# Reading a minibinder's interface with a zinc-ribbon protein

A tryptophan sits on a strand of the transposase zinc-ribbon domain-containing protein from Deinococcus ruber, among other aromatic side chains. That patch was the site for a 66-residue, three-helix minibinder. Every structure here was modelled, and every effect on binding was judged by computation, not measured.

The target: MPDSQRASGSYTRGMKHAAMRIENFIEEVWVVCPHCSATGYIRWAFRGSAQLVCPTCSATRERKVNRWTYGIAFDPFFQLPLRLQTPLKMKTLWAYNPAHLAYLKAFLLDPKRDVAASFSSTVVERLPRWLLTTRRRELERAFARIERPK

The starting binder: SAREVIEEARRVLRDPNASAEQLDRMAGALALYLIYMGGEMTLEEIEEIFRLRRELLEAAREKRAQ

A model of the two together, with the target as the first chain:
């Protein structure tokens, strides 16, 4: 008998993977569906295609991955607004998915970032300065806003 | 710079004493760097970062299986 070999327990994968899968915070991007405004999901493969799927309205889009737009609160492939974003002063705090959000939160709110010694100093120095200098209480409120059910 | 981050990732990947946690953290750092600085990178640099991230994650998985 053929079987799917889906023994990985892929059910509830968004929440399970977000909490433990730091490695997954690029490959799945949560966006505002352009057709129904529910959450759409973009998955993509290096040297392949990016595919948007909205489970609510069944909308789909696909394109070749040959160009990316990074560093803003829009997805890199279709330039749709990210689902996870909130205003923070004159800027926007944003994340591609819950795993990215959890990673960013842990990094920014760790009271001893240098003691954590978990991050390369080269990478830390390259994060946006405005984000690194935002006061803790402002960050906490912003993360709470993003994490609030909508 | 992207070159500096790439060289650091290569050093960590080649370190036989790197722990699975160190490998995972470097892979996460590459992802974070790409997300915020990718607009300033060449296509070749972006591709190398994706390749290194995959290798770091596989190396971490291998270390845990030992």
């Amino acid at each position: 008998m053929p079987d799917s070999q889906r023994a990985s327990g892929s059910y509830t994968r968004g929440m399970k993977h977000a909490a433990m899968r730091i490695e997954n915070f690029i490959e799945e991007v949560w966006v505002v569906c352009p057709h129904c405004s529910a959450t759409g999901y973009i998955r993509w493969a290096f040297r392949g295609s990016a595919q948007l799927v909205c489970p609510t309205c069944s909308a789909t889009r696909e394109r070749k991955v040959n160009r990316w737009t990074y560093g803003i609160a829009f997805d890199p492939f279709f330039q749709l607004p990210l689902r996870l974003q909130t205003p923070l002063k004159m800027k926007t705090l944003w994340a591609y998915n819950p795993a990215h959000l959890a990673y960013l939160k842990a990094f920014l709110l760790d009271p001893k970032r240098d003691v954590a010694a978990s991050f390369s100093s080269t990478v830390v120095e390259r994060l946006p300065r405005w984000l690194l200098t935002t006061r803790r209480r402002e960050l906490e409120r912003a993360f709470a806003r993003i994490e609030r059910p909508k | 710079s992207a070159r500096e981050v790439i060289e650091e990732a290569r050093r960590v990947l080649r370190d036989p004493n790197a722990s699975a946690e160190q490998l995972d953290r470097m892979a996460g750092a590459l992802a974070l760097y790409l997300i915020y600085m990718g607009g300033e990178m060449t296509l070749e640099e972006i591709e190398e970062i994706f390749r290194l991230r995959r290798e770091l994650l596989e190396a971490a998985r291998e270390k845990r299986a030992q």

The binder's second helix set Leu32, Ile35 and Tyr36 against the patch, with Ile35 and Tyr36 meeting that tryptophan, the target's Trp94. A script chose the mutations, always in the binder. Each design was compared with the best so far, the parent sequence.

## 1. Positions 25, 29 and 46

Glutamine in place of Arg25, lysine in place of Ala29 and valine in place of Ile46 gave a predicted loss. In the parent, Arg25 hydrogen-bonded to the backbone of target Ser118, Ala29 touched target Val123, and Ile46 met target Trp68. The new design could not be placed reliably, leaving the cause open.

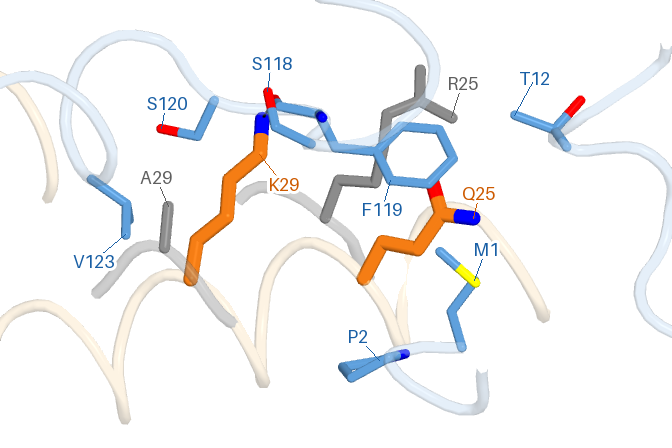
Gln25 and Lys29 near target Ser118 and Val123, with old side chains gray, new ones orange and target residues blue. Each close-up shows one of several predicted models, with close polar atoms joined by dashes; a bond that most other predictions lack is treated as absent in the text.

## 2. Positions 4, 29 and 32

Tryptophan in place of Glu4, methionine in place of Ala29 and tyrosine in place of Leu32 brought a large predicted loss. Glu4 had formed a salt bridge with target Arg126, which tryptophan cannot do. Leu32 had nestled against target Tyr103 and Leu127, where a ring may fit poorly, though the new pose was too uncertain to tell.

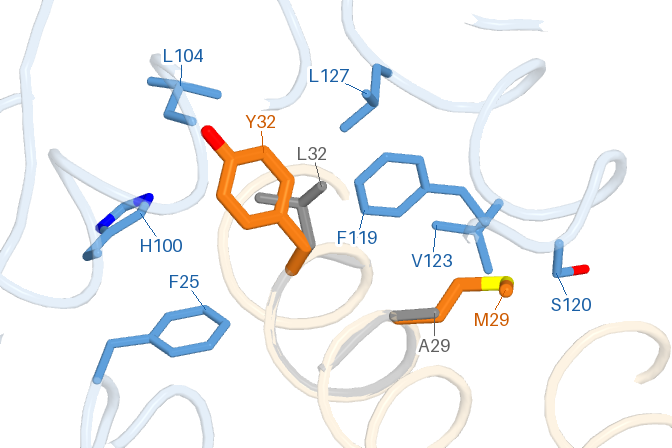
Tyr32 and Met29 laid onto the parent's pose, near target Phe25, Val123 and Leu127.

## 3. Positions 24, 29 and 47

With glutamate in place of Asp24, valine in place of Ala29 and isoleucine in place of Glu47, the result was a predicted loss. Asp24 had only grazed the target, but Glu47 had paired with target Arg47. Removing that charge may have mattered; no dependable pose emerged to check.

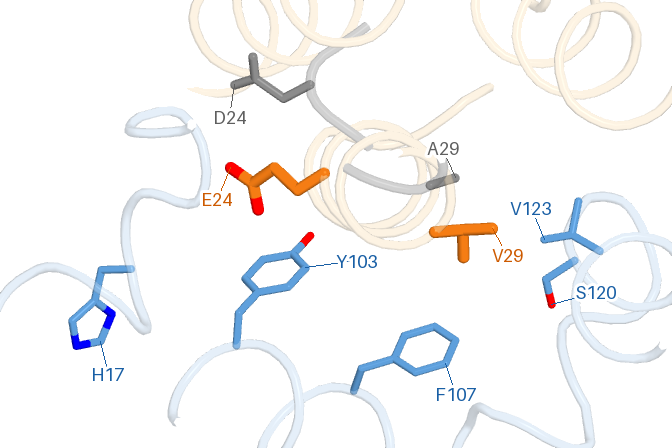
Val29 and Glu24 with target Tyr103, Ser120 and Val123.

## 4. Positions 35, 38 and 50

Leucine in place of Ile35, valine in place of Gly38 and asparagine in place of Phe50 produced a large predicted loss. Ile35 had fitted among target Phe25, Trp94, Tyr96 and His100, while Phe50 had covered target Ile26, Trp44 and Phe46. Disturbing both hydrophobic anchors together could explain why the model found no convincing placement.

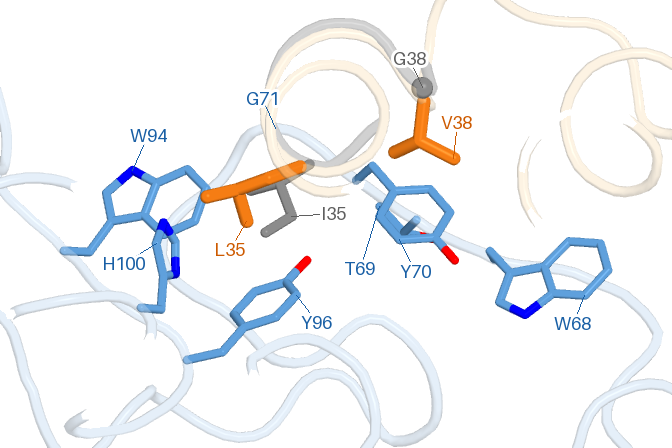
Leu35 and Val38 laid onto the parent's pose, near target Tyr70, Trp94 and Tyr96.

## 5. Positions 25, 35 and 47

Leucine in place of Arg25, tyrosine in place of Ile35 and aspartate in place of Glu47 led to a large predicted loss. The pose was unreliable. Tyrosine may have suited the aromatic pocket less well than isoleucine, and the shorter aspartate may have fallen short of target Arg47.

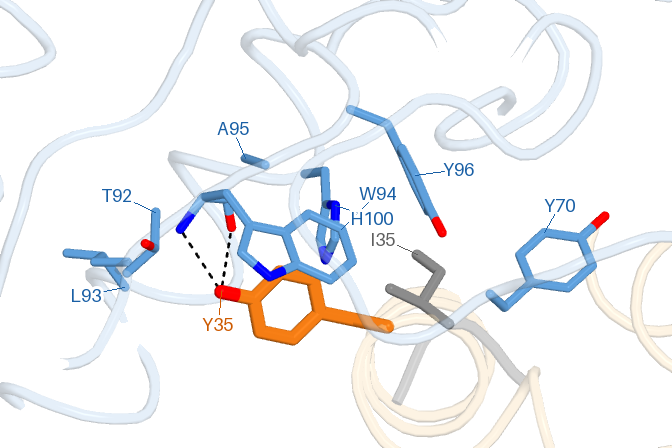
Tyr35 with target Trp94, Tyr96 and His100.

## 6. Positions 8, 32 and 38

For histidine in place of Glu8, tryptophan in place of Leu32 and isoleucine in place of Gly38, the predicted loss was large. Glu8 had hydrogen-bonded to target Ser120 and Thr122, and Gly38 had sat in a loop skimming target Tyr70. Added bulk at 32 and 38 might have caused crowding, but the binder's position remained unresolved.

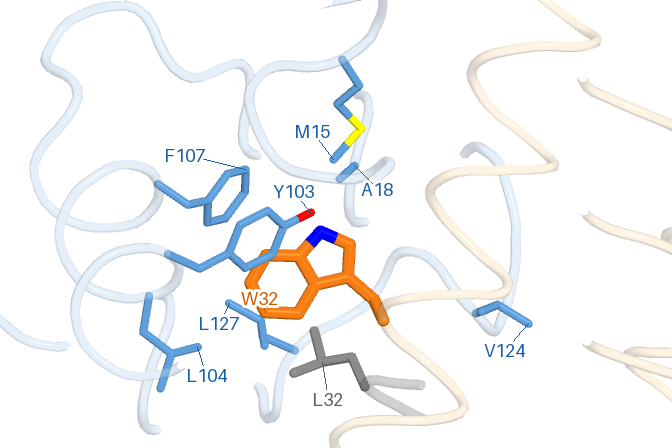
Trp32 with target Tyr103, Phe107 and Leu127.

## 7. Positions 32, 34 and 50

Valine in place of Leu32, phenylalanine in place of Leu34 and tyrosine in place of Phe50 registered a predicted loss, again without a trustworthy pose. Leu34 had rested against target Tyr70. Valine is smaller than leucine, so bulk alone could not account for every setback involving position 32; shape may matter too.

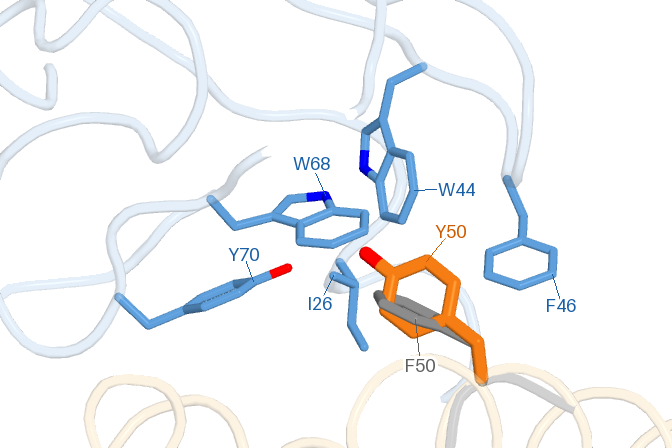
Tyr50 laid onto the parent's pose, near target Ile26, Trp44 and Phe46.

## 8. Positions 24, 25 and 43

Glutamate in place of Asp24, aspartate in place of Arg25 and glutamate in place of Leu43 gave a predicted gain. Glu24 made fuller contact with target Ile22, and Met37 reached target Pro128. Yet Asp25 gave up the hydrogen bond to target Ser118, Glu43 left target Trp68, and the binder's Glu8 lost its hydrogen bonds.

These contacts hardly explain the gain. The added negative charge may have suited a site bordered by arginines. All three mutations entered the parent sequence.

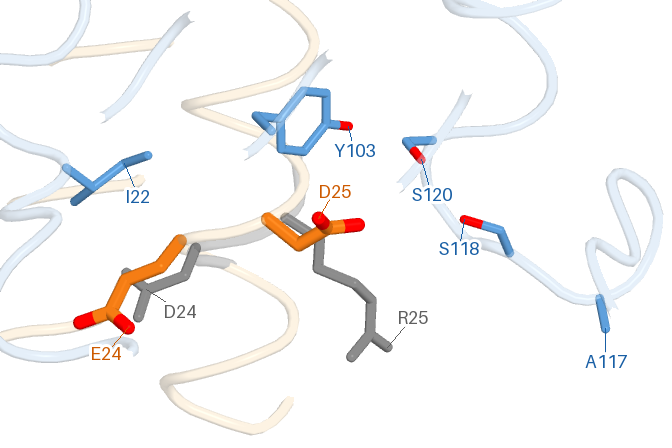
Asp25 and Glu24 with target Ile22, Tyr103 and Ser118.

## 9. Positions 47, 50 and 53

Glutamine in place of Glu47, tyrosine in place of Phe50 and glutamine in place of Arg53 resulted in a predicted loss. Salt bridges to target Arg47 and Glu27 vanished, and the binder shifted. Tyr50 left target Trp44, Phe46 and Trp68 and hydrogen-bonded to target Tyr70, while Gln53 bonded to the backbone of target Met20 and Ile22. The new bonds apparently did not make up for what was surrendered.

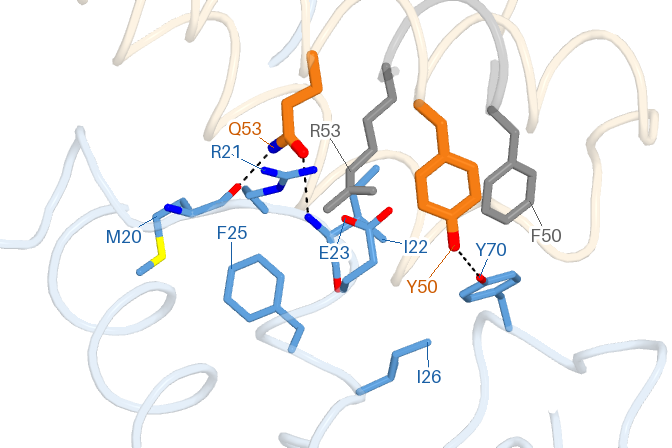
Gln53 and Tyr50 with target Met20, Ile22 and Tyr70.

## 10. Positions 8, 31 and 34

A design with arginine in place of Glu8, serine in place of Ala31 and asparagine in place of Leu34 showed a large predicted loss. Ala31 had tucked against target Phe25 and Ile26, and Leu34 against target Tyr70. Polar groups are costly to bury on such surfaces, a plausible reason the model could not settle the complex.

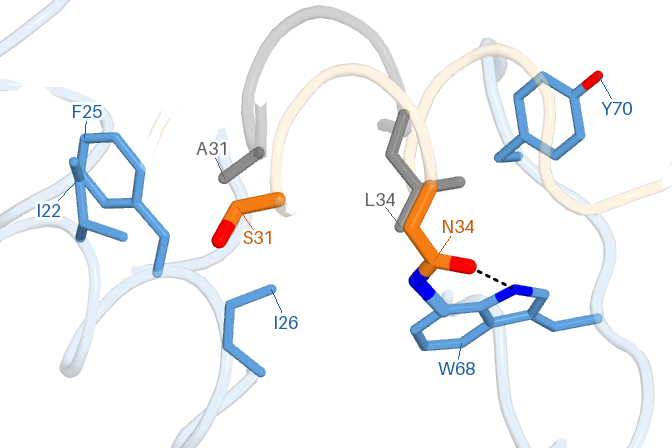
Asn34 and Ser31 with target Phe25, Ile26 and Tyr70.

## 11. Positions 15, 34 and 38

Phenylalanine in place of each of Asp15, Leu34 and Gly38 caused a large predicted loss. Asp15 had only brushed target Phe119, while the other two lay by target Tyr70. The pose was uncertain, but extra hydrophobic surface was evidently not enough, perhaps because the rings lacked room.

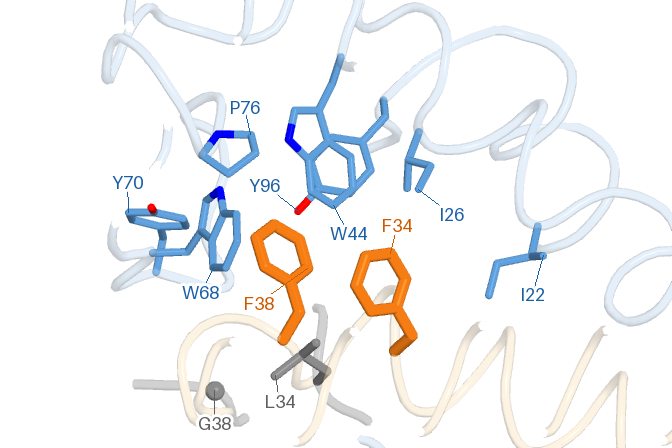
Phe34 and Phe38 with target Trp68, Tyr70 and Tyr96.

## 12. Positions 34, 37 and 61

Lysine in place of Leu34, alanine in place of Met37 and histidine in place of Arg61 also came out as a large predicted loss. Met37 had leaned on target Pro128, and Arg61 had paired with target Glu23. The shorter replacements may have abandoned both, while lysine brought charge to a hydrophobic contact. No firm pose confirmed this.

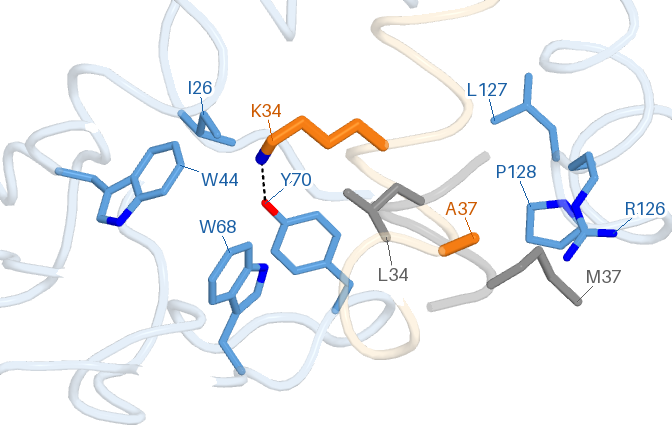
Lys34 and Ala37 with target Tyr70, Leu127 and Pro128.

## 13. Positions 22, 29 and 50

Glutamate in place of Gln22, aspartate in place of Ala29 and lysine in place of Phe50 yielded a large predicted loss, with the docking left in doubt. Gln22 had touched target Phe119, and Ala29 target Ser120 and Val123. Lysine was probably a poor substitute for the ring that had lain among target Trp44, Phe46 and Trp68.

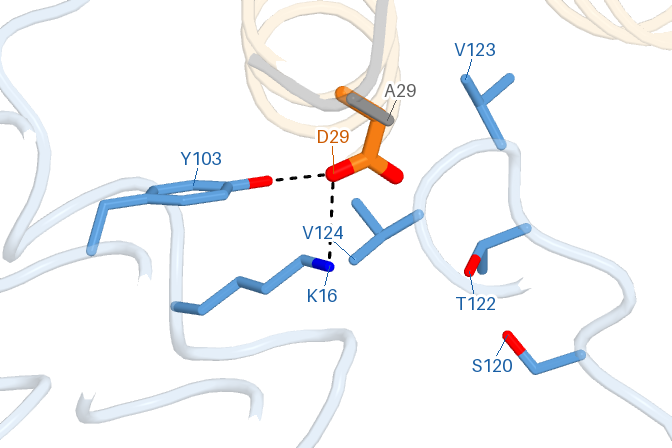
Asp29 with target Ser120, Thr122 and Val123.

## 14. Positions 32, 47 and 53

The predicted loss was large with phenylalanine in place of Leu32, aspartate in place of Glu47 and tyrosine in place of Arg53. Leu32 had fitted between target Phe25, Tyr103 and Leu127, and the other two had supplied salt bridges. Any of these could have suffered; the model offered no reliable arrangement.

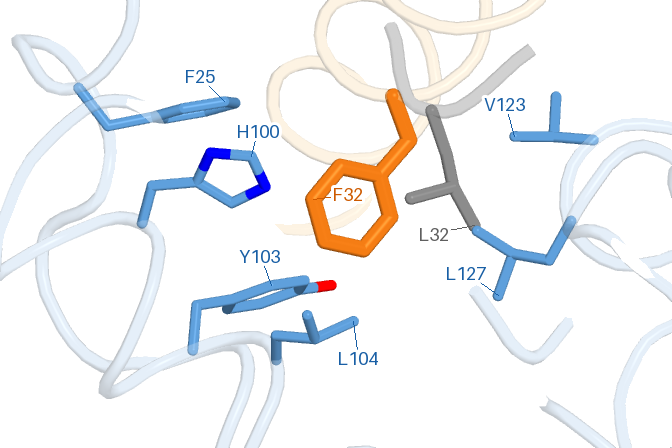
Phe32 with target Phe25, Tyr103 and Leu127.

## 15. Positions 35, 37 and 53

Methionine in place of Ile35, tyrosine in place of Met37 and tryptophan in place of Arg53 gave a predicted loss. The binder shifted. Met35 still occupied the aromatic pocket, but its backbone hydrogen bond to target Gly71 was gone. Tyr37 only skimmed target Pro128, and Trp53 lay along target Arg21, Ile22 and Glu23 without arginine's hydrogen bonds or salt bridge. Filling the space, it seemed, was not sufficient.

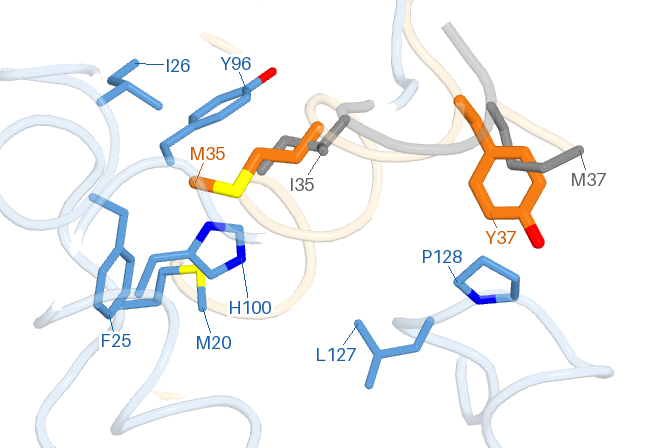
Met35 and Tyr37 with target Phe25, Tyr96 and Pro128.

## 16. Positions 25, 29 and 53

Glutamate in place of Asp25, glutamate in place of Ala29 and asparagine in place of Arg53 delivered a large predicted gain. Glu25 made no lasting contact, but Glu29 formed a salt bridge with target Arg126. Asn53 gave up the bridge to target Glu27 and hydrogen-bonded to the backbone of target Met20 and Ile22. The binder shifted, bringing Ala31, Leu34 and Phe50 onto target Ile22.

Glutamine at 53 had made the same backbone bonds in design 9, so those alone were unlikely to explain the gain. Glu29's charge and reach may have helped, though no design isolated it. All three mutations were kept.

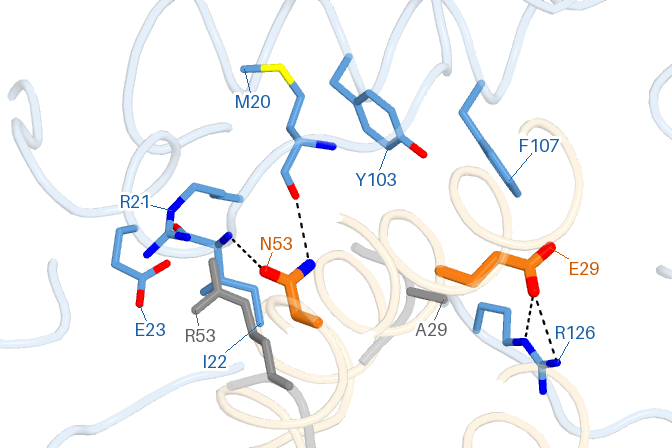
Asn53 and Glu29 with target Met20, Ile22 and Arg126.

## What this target wants

Design 16 was the best overall, a large predicted gain over the start with a confidently modelled interface. It carried Glu24, Glu25, Glu29, Glu43 and Asn53.

The final binder: SAREVIEEARRVLRDPNASAEQLEEMAGELALYLIYMGGEMTEEEIEEIFRLNRELLEAAREKRAQ

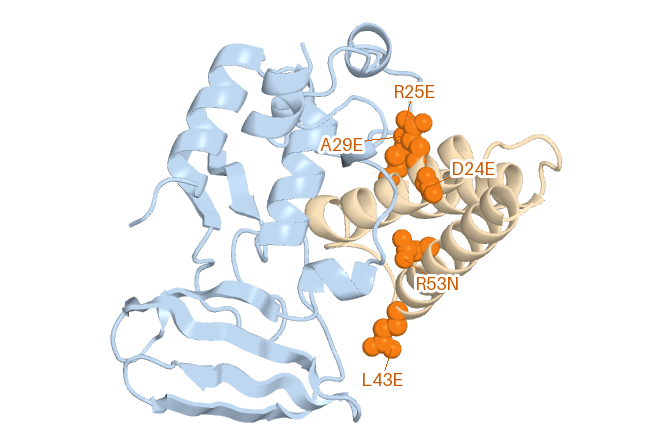
The final complex, with the target pale blue, the binder pale orange and side chains differing from the start as orange spheres.

The predictions favored keeping the hydrophobic core: Leu32 against target Tyr103, Phe107 and Leu127; Ile35 in the Trp94 pocket with its backbone bond to Gly71; and Tyr36, never mutated, hydrogen-bonded to target His100 and the Trp94 backbone. Small Ala31, aliphatic Leu34 and aromatic Phe50 gathered around target Ile22, while flexible Met37 covered target Leu127 and Pro128.

At the edges, they favored glutamate at 29 for target Arg126, a short amide at 53 for the exposed backbone around target Met20, and acidic residues at 24, 25 and 43.

They disfavored designs with rings at 32, 35, 37 or 53, polar replacements at 31, 34 or 50, or bulk at Gly38. Because the mutations always came in threes, each of these preferences remains an inference.